Nanobody mutations against shikimate kinase

The target is shikimate kinase from Sporomusaceae.

Target sequence: MKNIVLIGMPGSGKSSIGAMVSEKLKTTFLDIDHYIEVKEQKKIPELFLSGEAYFRQIESNAVKELYRENSLVIATGGGIVTRPENMVLLRETGIIFYIERPLPMILASSDLTTRPLLAEDNNKIYTLHQERKHLYENYCHFRIPNHGILEKAAEQIVTIIKESQ

Starting nanobody, numbered sequentially along its chain: EVQLVESGGGLVQPGRSLTLSCAASGFTVETSLVGWYRQAPGKQRELVAAIDLYEPGYADSVKGRFTISRDNAKNSIYLQMNSLRPEDTALYYCAKVVVTEIGDQVGYTKRYWGQGTQVTVSS

The predicted pose of the binder on its target:
């Protein structure tokens, strides 16, 4: 079975949906960010302190280590699409699903409530989304909407995979 | 000072419509992430709809029945609620949502709340 690769913005539900898909297909789930954190013994935010280019190289190395596997369900980081070489490898051995969730719902529904440092109205996350939307759309084989019912998105993926076998 | 004042709640029969309003001050609605949340008795507050600089979004339970919008000239946000059901009964809150990011991750989220307006849907 080809790998099942989930792409999309942070908070789109990739890890939760991926775990459900792997349970339904009785295969292995892997979150690339978690794989990186275990391998590097650092959290993703800590790796970004050394610069985005540093993190992107680590991320690409992880793709090179994993893409030759088969029958994995892989949840990827939101920026994996920014290096074309990642997508060439992931598409070679896998089927790419774009998990699409409206950005305002991602952000406004977040339970990542921590002590606020300062209230800043910056638009960096929106700029990031605008830049990446075309990449997700261009690299995916299938678009899977996530409007909040994760089971529905997981079943759509399972149906597509079963019909392609 | 960020302030949000909701209005337009009330008692309505199932199947009817209601429009909620939220007057905002201390920030510009046009360039902000704003949303409507609701809290039914004994339940946690849940997101109903949100709108940012580019697009609206809706919870599955209200999609197709509710519409969020804004009037930038009045610095106000609206929730048009059609085809109301008893399960829509809740205290409805308007909120400004401020988000930071760390790398590719959503970092921190802070919400500035209004006082709420009660919507009761019953026969």

Every structure and binding outcome here comes from a computed prediction, and none is measured.

Trial 1. What happens when E101L replaces a glutamate in the binder's CDR3 loop with leucine? Result: Predicted binding is essentially unchanged. The glutamate lies against target K124, and leucine keeps that contact while also reaching target I125. The negative charge therefore seems dispensable, yet the added hydrophobic contact brings no clear gain. The starting design remains the running best.

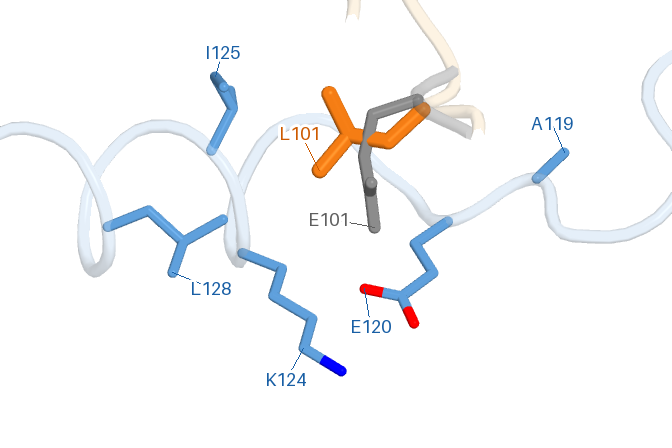
E101L, with the old side chain in gray, the new one in orange, and target residues including K124, I125 and L128 in blue. Each close-up shows one of several predicted models, with close polar atoms joined by dashes; the text goes by what most predictions agree on, which may be fewer bonds.

Trial 2. How does the binder respond to Y54L, which trades an aromatic ring in CDR2 for a branched side chain? Result: Computed binding goes down, and the mutation is dropped. The tyrosine rests against target Y126, whereas the leucine variant cannot be placed reliably on the target. A ring may suit this position better, but there are no new contacts to confirm it.

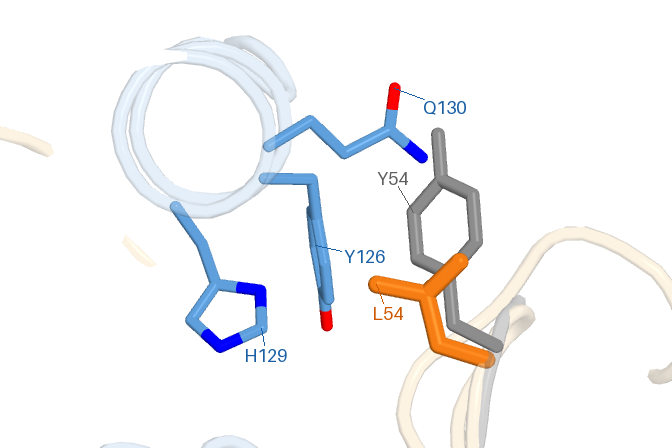
Y54L beside target Y126, H129 and Q130.

Trial 3. What does D52L do, swapping a CDR2 aspartate for leucine? Result: The mutation is predicted to be helpful and joins the running best. Aspartate sits against target P104 and Y126, while leucine meets target L103, P104 and N122. This largely nonpolar patch probably prefers a hydrocarbon to a charge that must shed water. Binder Y54 loses its contact with target Y126, so that pairing appears not to be essential.

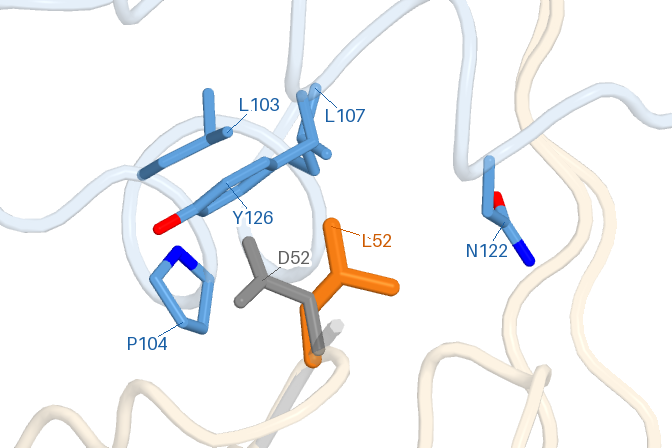
D52L among target L103, P104, N122 and Y126.

Trial 4. Does one extra carbon matter when V99I is made in CDR3? Result: The variant comes out behind in the prediction, so valine stays. Valine touches target L107 and I125, but isoleucine keeps only L107, and binder V106 loses its own contact with that residue. The larger side chain may shift a loop that already fits closely.

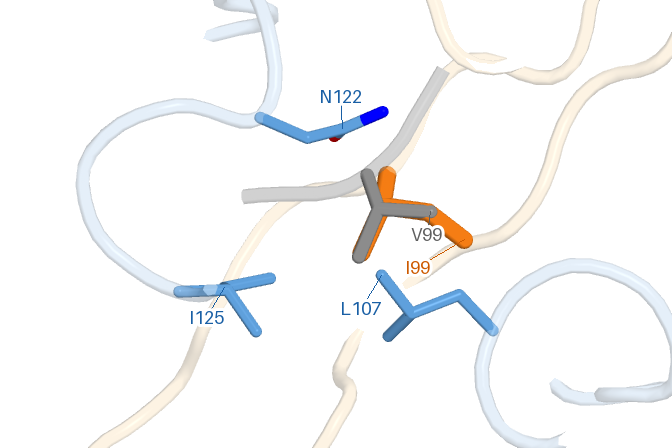
V99I with target L107, N122 and I125.

Trial 5. What follows from combining the conservative mutations L52V and E55D in CDR2 with D104E in CDR3? Result: Predicted binding is reduced, and none is kept. Beforehand, binder L52 and E55 both touch target P104, while binder D104 lies against target F48 and forms salt bridges with R56 and R132. The variant has no dependable modelled pose. Each mutation preserves chemistry but alters length, so reach may matter, though no single one can be blamed.

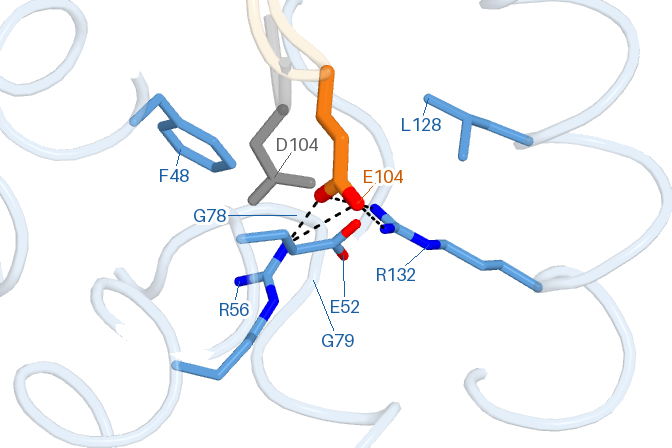
D104E with target F48, R56, G79 and R132.

Trial 6. How does L33Y fare, putting tyrosine in place of a CDR1 leucine? Result: Computed binding goes down sharply, and leucine is retained. Leucine nestles against P104 and L107 on a target helix, and with tyrosine the prediction settles on no trustworthy arrangement. A plausible reading is that a long, rigid ring with a polar tip fits poorly against this nonpolar surface.

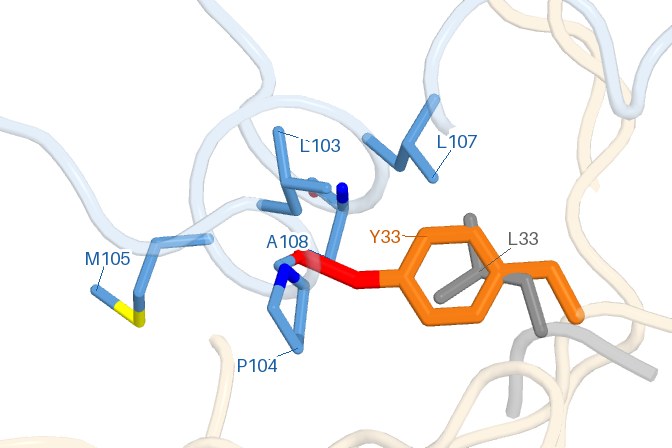
L33Y near target P104, L107 and A108.

Trial 7. What if G107Y gives a CDR3 glycine a large aromatic side chain? Result: Predicted binding is improved, and the running best now carries D52L and G107Y. Glycine only grazes target S110 and L112. Tyrosine lies against target P10, L107 and I125, and its backbone hydrogen-bonds to S110. Binder V97 and V99 also gain backbone hydrogen bonds, to target N122 and D121 respectively. The ring probably helps by covering nonpolar surface and steadying the loop.

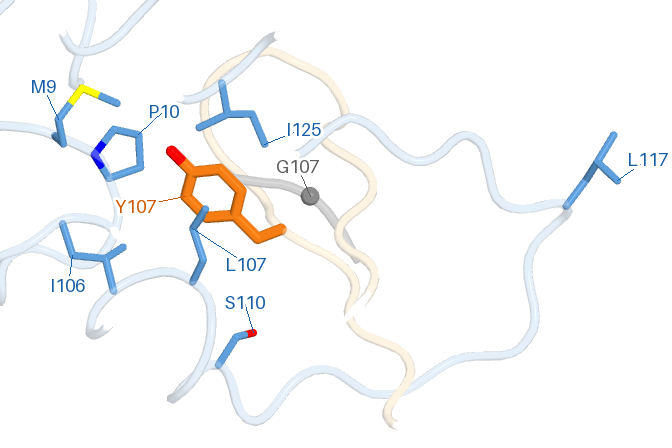
G107Y among target P10, L107, S110 and I125.

Trial 8. Next door in CDR3, what is the effect of shrinking tyrosine to serine with Y108S? Result: The mutation is predicted to be harmless, with no clear benefit. Tyrosine leans on target L112 and T114, whereas serine hydrogen-bonds to the side chain and backbone of T114. The polar contacts may roughly repay the lost packing. The running best stays as it is.

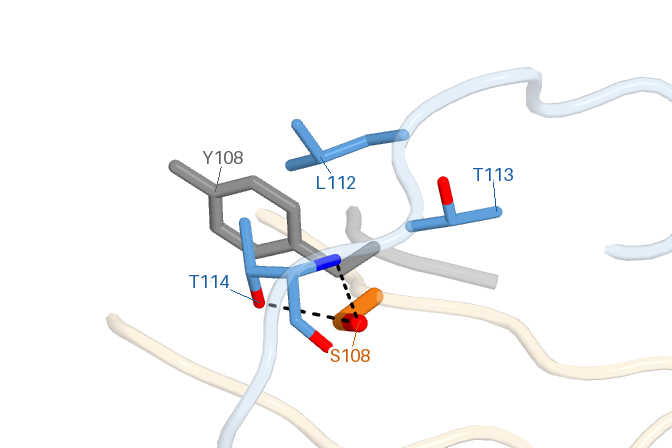
Y108S beside target L112, T113 and T114.

Trial 9. What happens when E101L, V106L and Y108S enter CDR3 together? Result: The variant comes out far ahead in the prediction and becomes the running best. Binder L101 keeps the glutamate's backbone hydrogen bond to target D121 and its contact with I125, and now also rests against D121. Where binder V106 only brushes target P45 and L112, leucine settles against P10 and L107. Binder S108 leaves the tyrosine's partners, target L112 and T114, to touch R115 and hydrogen-bond to the P116 backbone. E101L and Y108S each made little difference alone in earlier designs, which suggests V106L or cooperation among the mutations, but V106L is not isolated here.

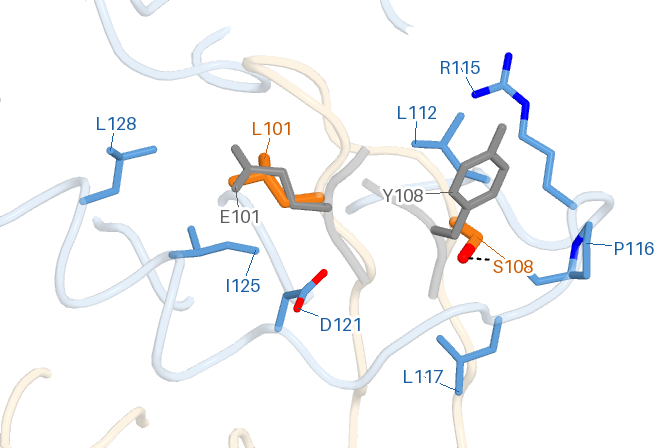
E101L and Y108S with target R115, P116, D121 and I125.

Trial 10. In this altered CDR3, what does a return to glycine through Y107G do? Result: It is predicted to be harmful, so tyrosine stays. In the running best, binder Y107 now lies against target R115 and L118, with a backbone hydrogen bond to R115. Glycine gives these up and scarcely reaches target L112. The ring seems useful even though its modelled partners have changed.

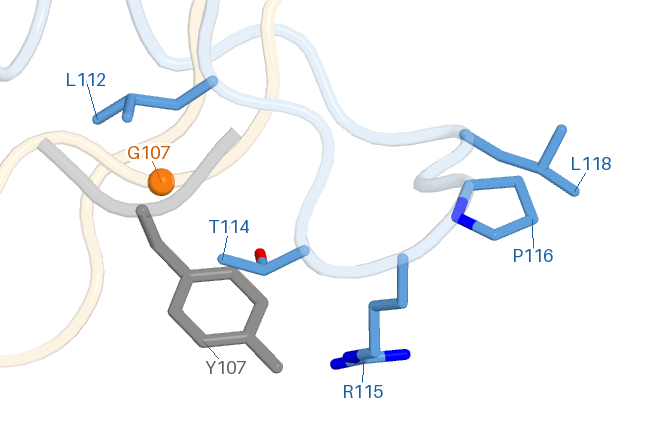
Y107G near target L112, R115 and L118.

Trial 11. How does T100R play out, exchanging a small CDR3 threonine for a long, positive arginine? Result: Predicted binding is greatly reduced, and the mutation is discarded. Threonine touches target L118 and hydrogen-bonds to the backbones of L118 and A119. Arginine instead forms a salt bridge with target D121, while binder V99, D104 and Y107 each lose a contact. Its bulk may disturb the wider loop at a cost the salt bridge cannot cover.

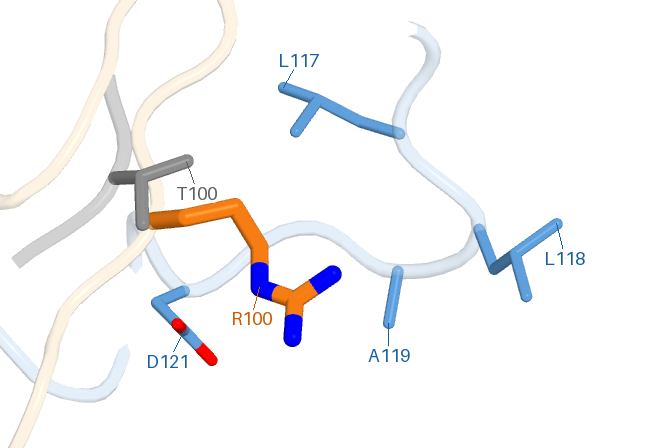
T100R with target L118, A119 and D121.

Trial 12. What comes of A50L, which enlarges a nonpolar side chain in CDR2? Result: The variant comes out far behind in the prediction, and alanine remains. Alanine touches target P104, and leucine adds A108. However, the binder's framework loses the hydrogen bond from Y37 to the target A108 backbone and the contact of L47 with target S109. Leucine probably acts as a wedge between the binder and this helix.

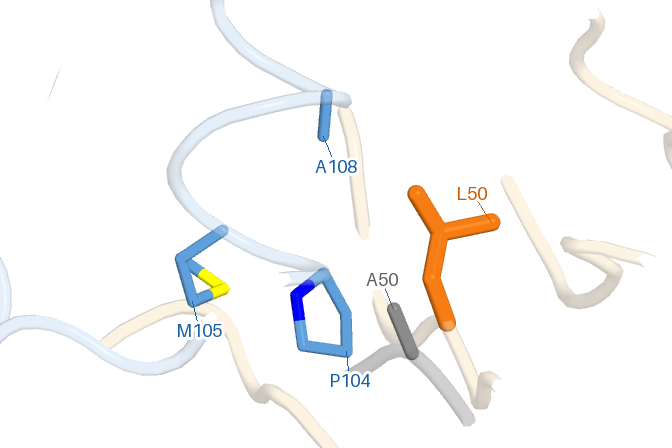
A50L against target P104, M105 and A108.

Trial 13. What is the joint effect of I51V in CDR2 with K96D and G103F in CDR3? Result: Computed binding goes down, and the running best is kept. Binder position 51 only skims target P104 with either side chain. Binder K96 has a faint contact with target E120, and aspartate has no stable partner. Phenylalanine spreads over target P45, F48 and L49, where glycine hardly meets F48, but binder I102 loses its contact with P45. Charge reversal near a glutamate or crowding by the ring could be responsible, and this trial cannot separate the three mutations.

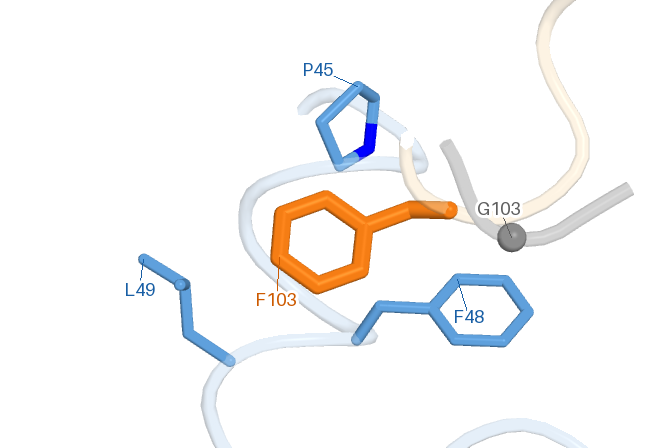
G103F with target P45, F48 and L49.

Trial 14. What happens when K110V replaces a CDR3 lysine with a short, branched valine? Result: The mutation is predicted to be harmful and is left out. Lysine lies along target L117, while valine makes no lasting contact. Binder V97 and V99 also lose their backbone hydrogen bonds to target N122. The long hydrocarbon stem of lysine may supply reach that valine lacks.

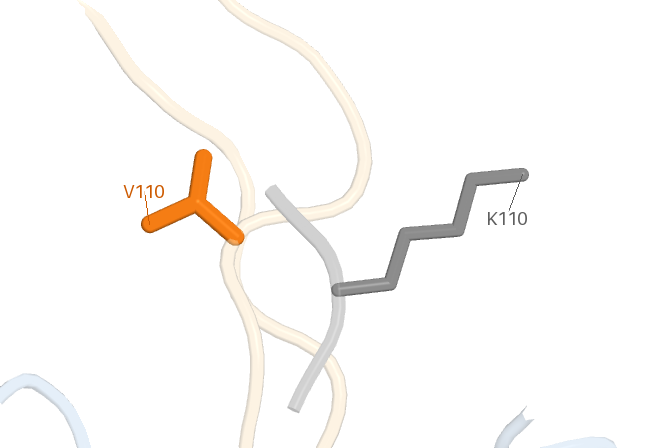
K110V, with the old binder laid onto the new pose and no target residue close enough to draw.

Trial 15. How does lysine compare with tyrosine when Y107K is made in CDR3? Result: Predicted binding is reduced, so the running best keeps tyrosine. Lysine touches target P45, giving up the contacts with R115 and L118 and the backbone hydrogen bond to R115. Together with the glycine variant, this suggests that the position benefits from a broad ring. A positive charge may also sit poorly near target R115.

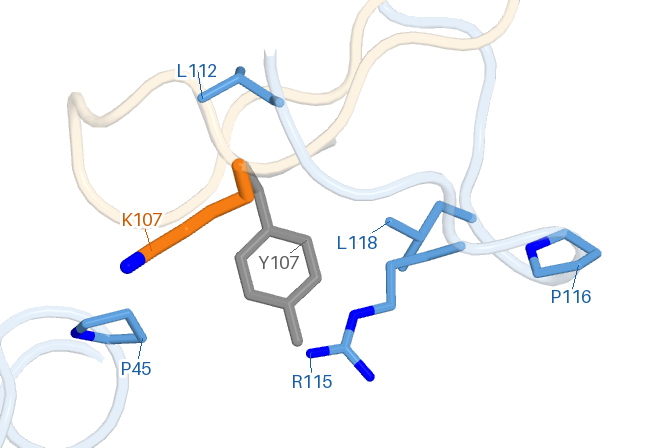
Y107K among target P45, R115 and L118.

Trial 16. What does removing a methyl group from CDR3 with T100S do? Result: Predicted binding is about unchanged, and the running best retains threonine. Serine rests against target A119 without threonine's hydrogen bonds to the L118 and A119 backbones, while binder I102 picks up a contact with target L118. Those bonds thus seem dispensable, and the predicted harm from arginine here more likely reflects size or charge.

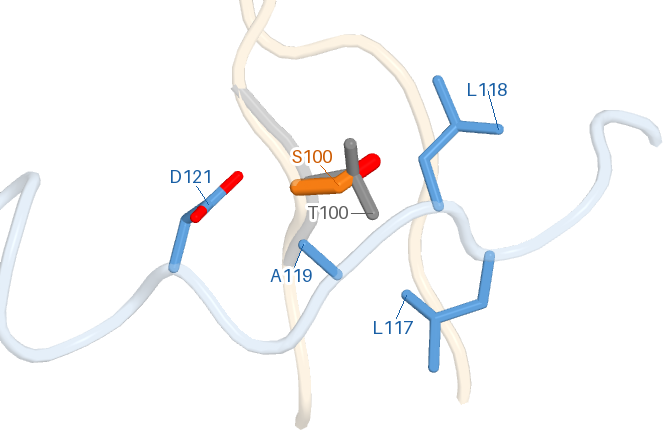
T100S beside target L117, L118 and A119.

The best design overall is that of trial 9, which carries D52L, E101L, V106L, G107Y and Y108S. It comes out far ahead of the start in the prediction, and its interface is modelled with confidence.

Final sequence: EVQLVESGGGLVQPGRSLTLSCAASGFTVETSLVGWYRQAPGKQRELVAAILLYEPGYADSVKGRFTISRDNAKNSIYLQMNSLRPEDTALYYCAKVVVTLIGDQLYSTKRYWGQGTQVTVSS

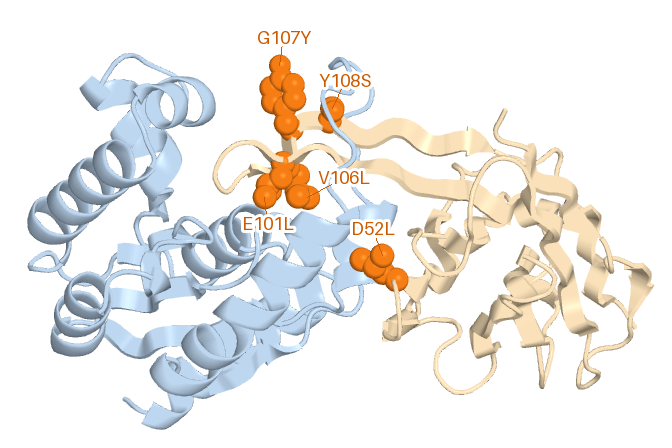
The whole final complex, with the target in pale blue, the binder in pale orange and the side chains that differ from the start as orange spheres.

So what does this target want from a binder? Along the target helix bearing P104, L107 and A108, the predictions favor nonpolar side chains of closely matched size: leucine at binder positions 33 and 52, and a small alanine at 50 that leaves framework Y37 and L47 in contact. They also prefer tyrosine to leucine at binder position 54, although the final contacts do not explain why.

In CDR3, the predictions favor valine at 99, a small threonine or serine at 100, an aromatic tyrosine at 107 and a long lysine at 110. Binder L101, L106 and S108 are favored as a set. Binder D104 keeps its salt bridges with target R56 and R132, though its contribution is never tested alone.

The predictions argue against extra bulk at binder positions 33, 50, 99 and 100, aspartate at 52, and loss of the ring at 107 or the reach at 110. They tend to favor a new contact only when the surrounding interface can accommodate it.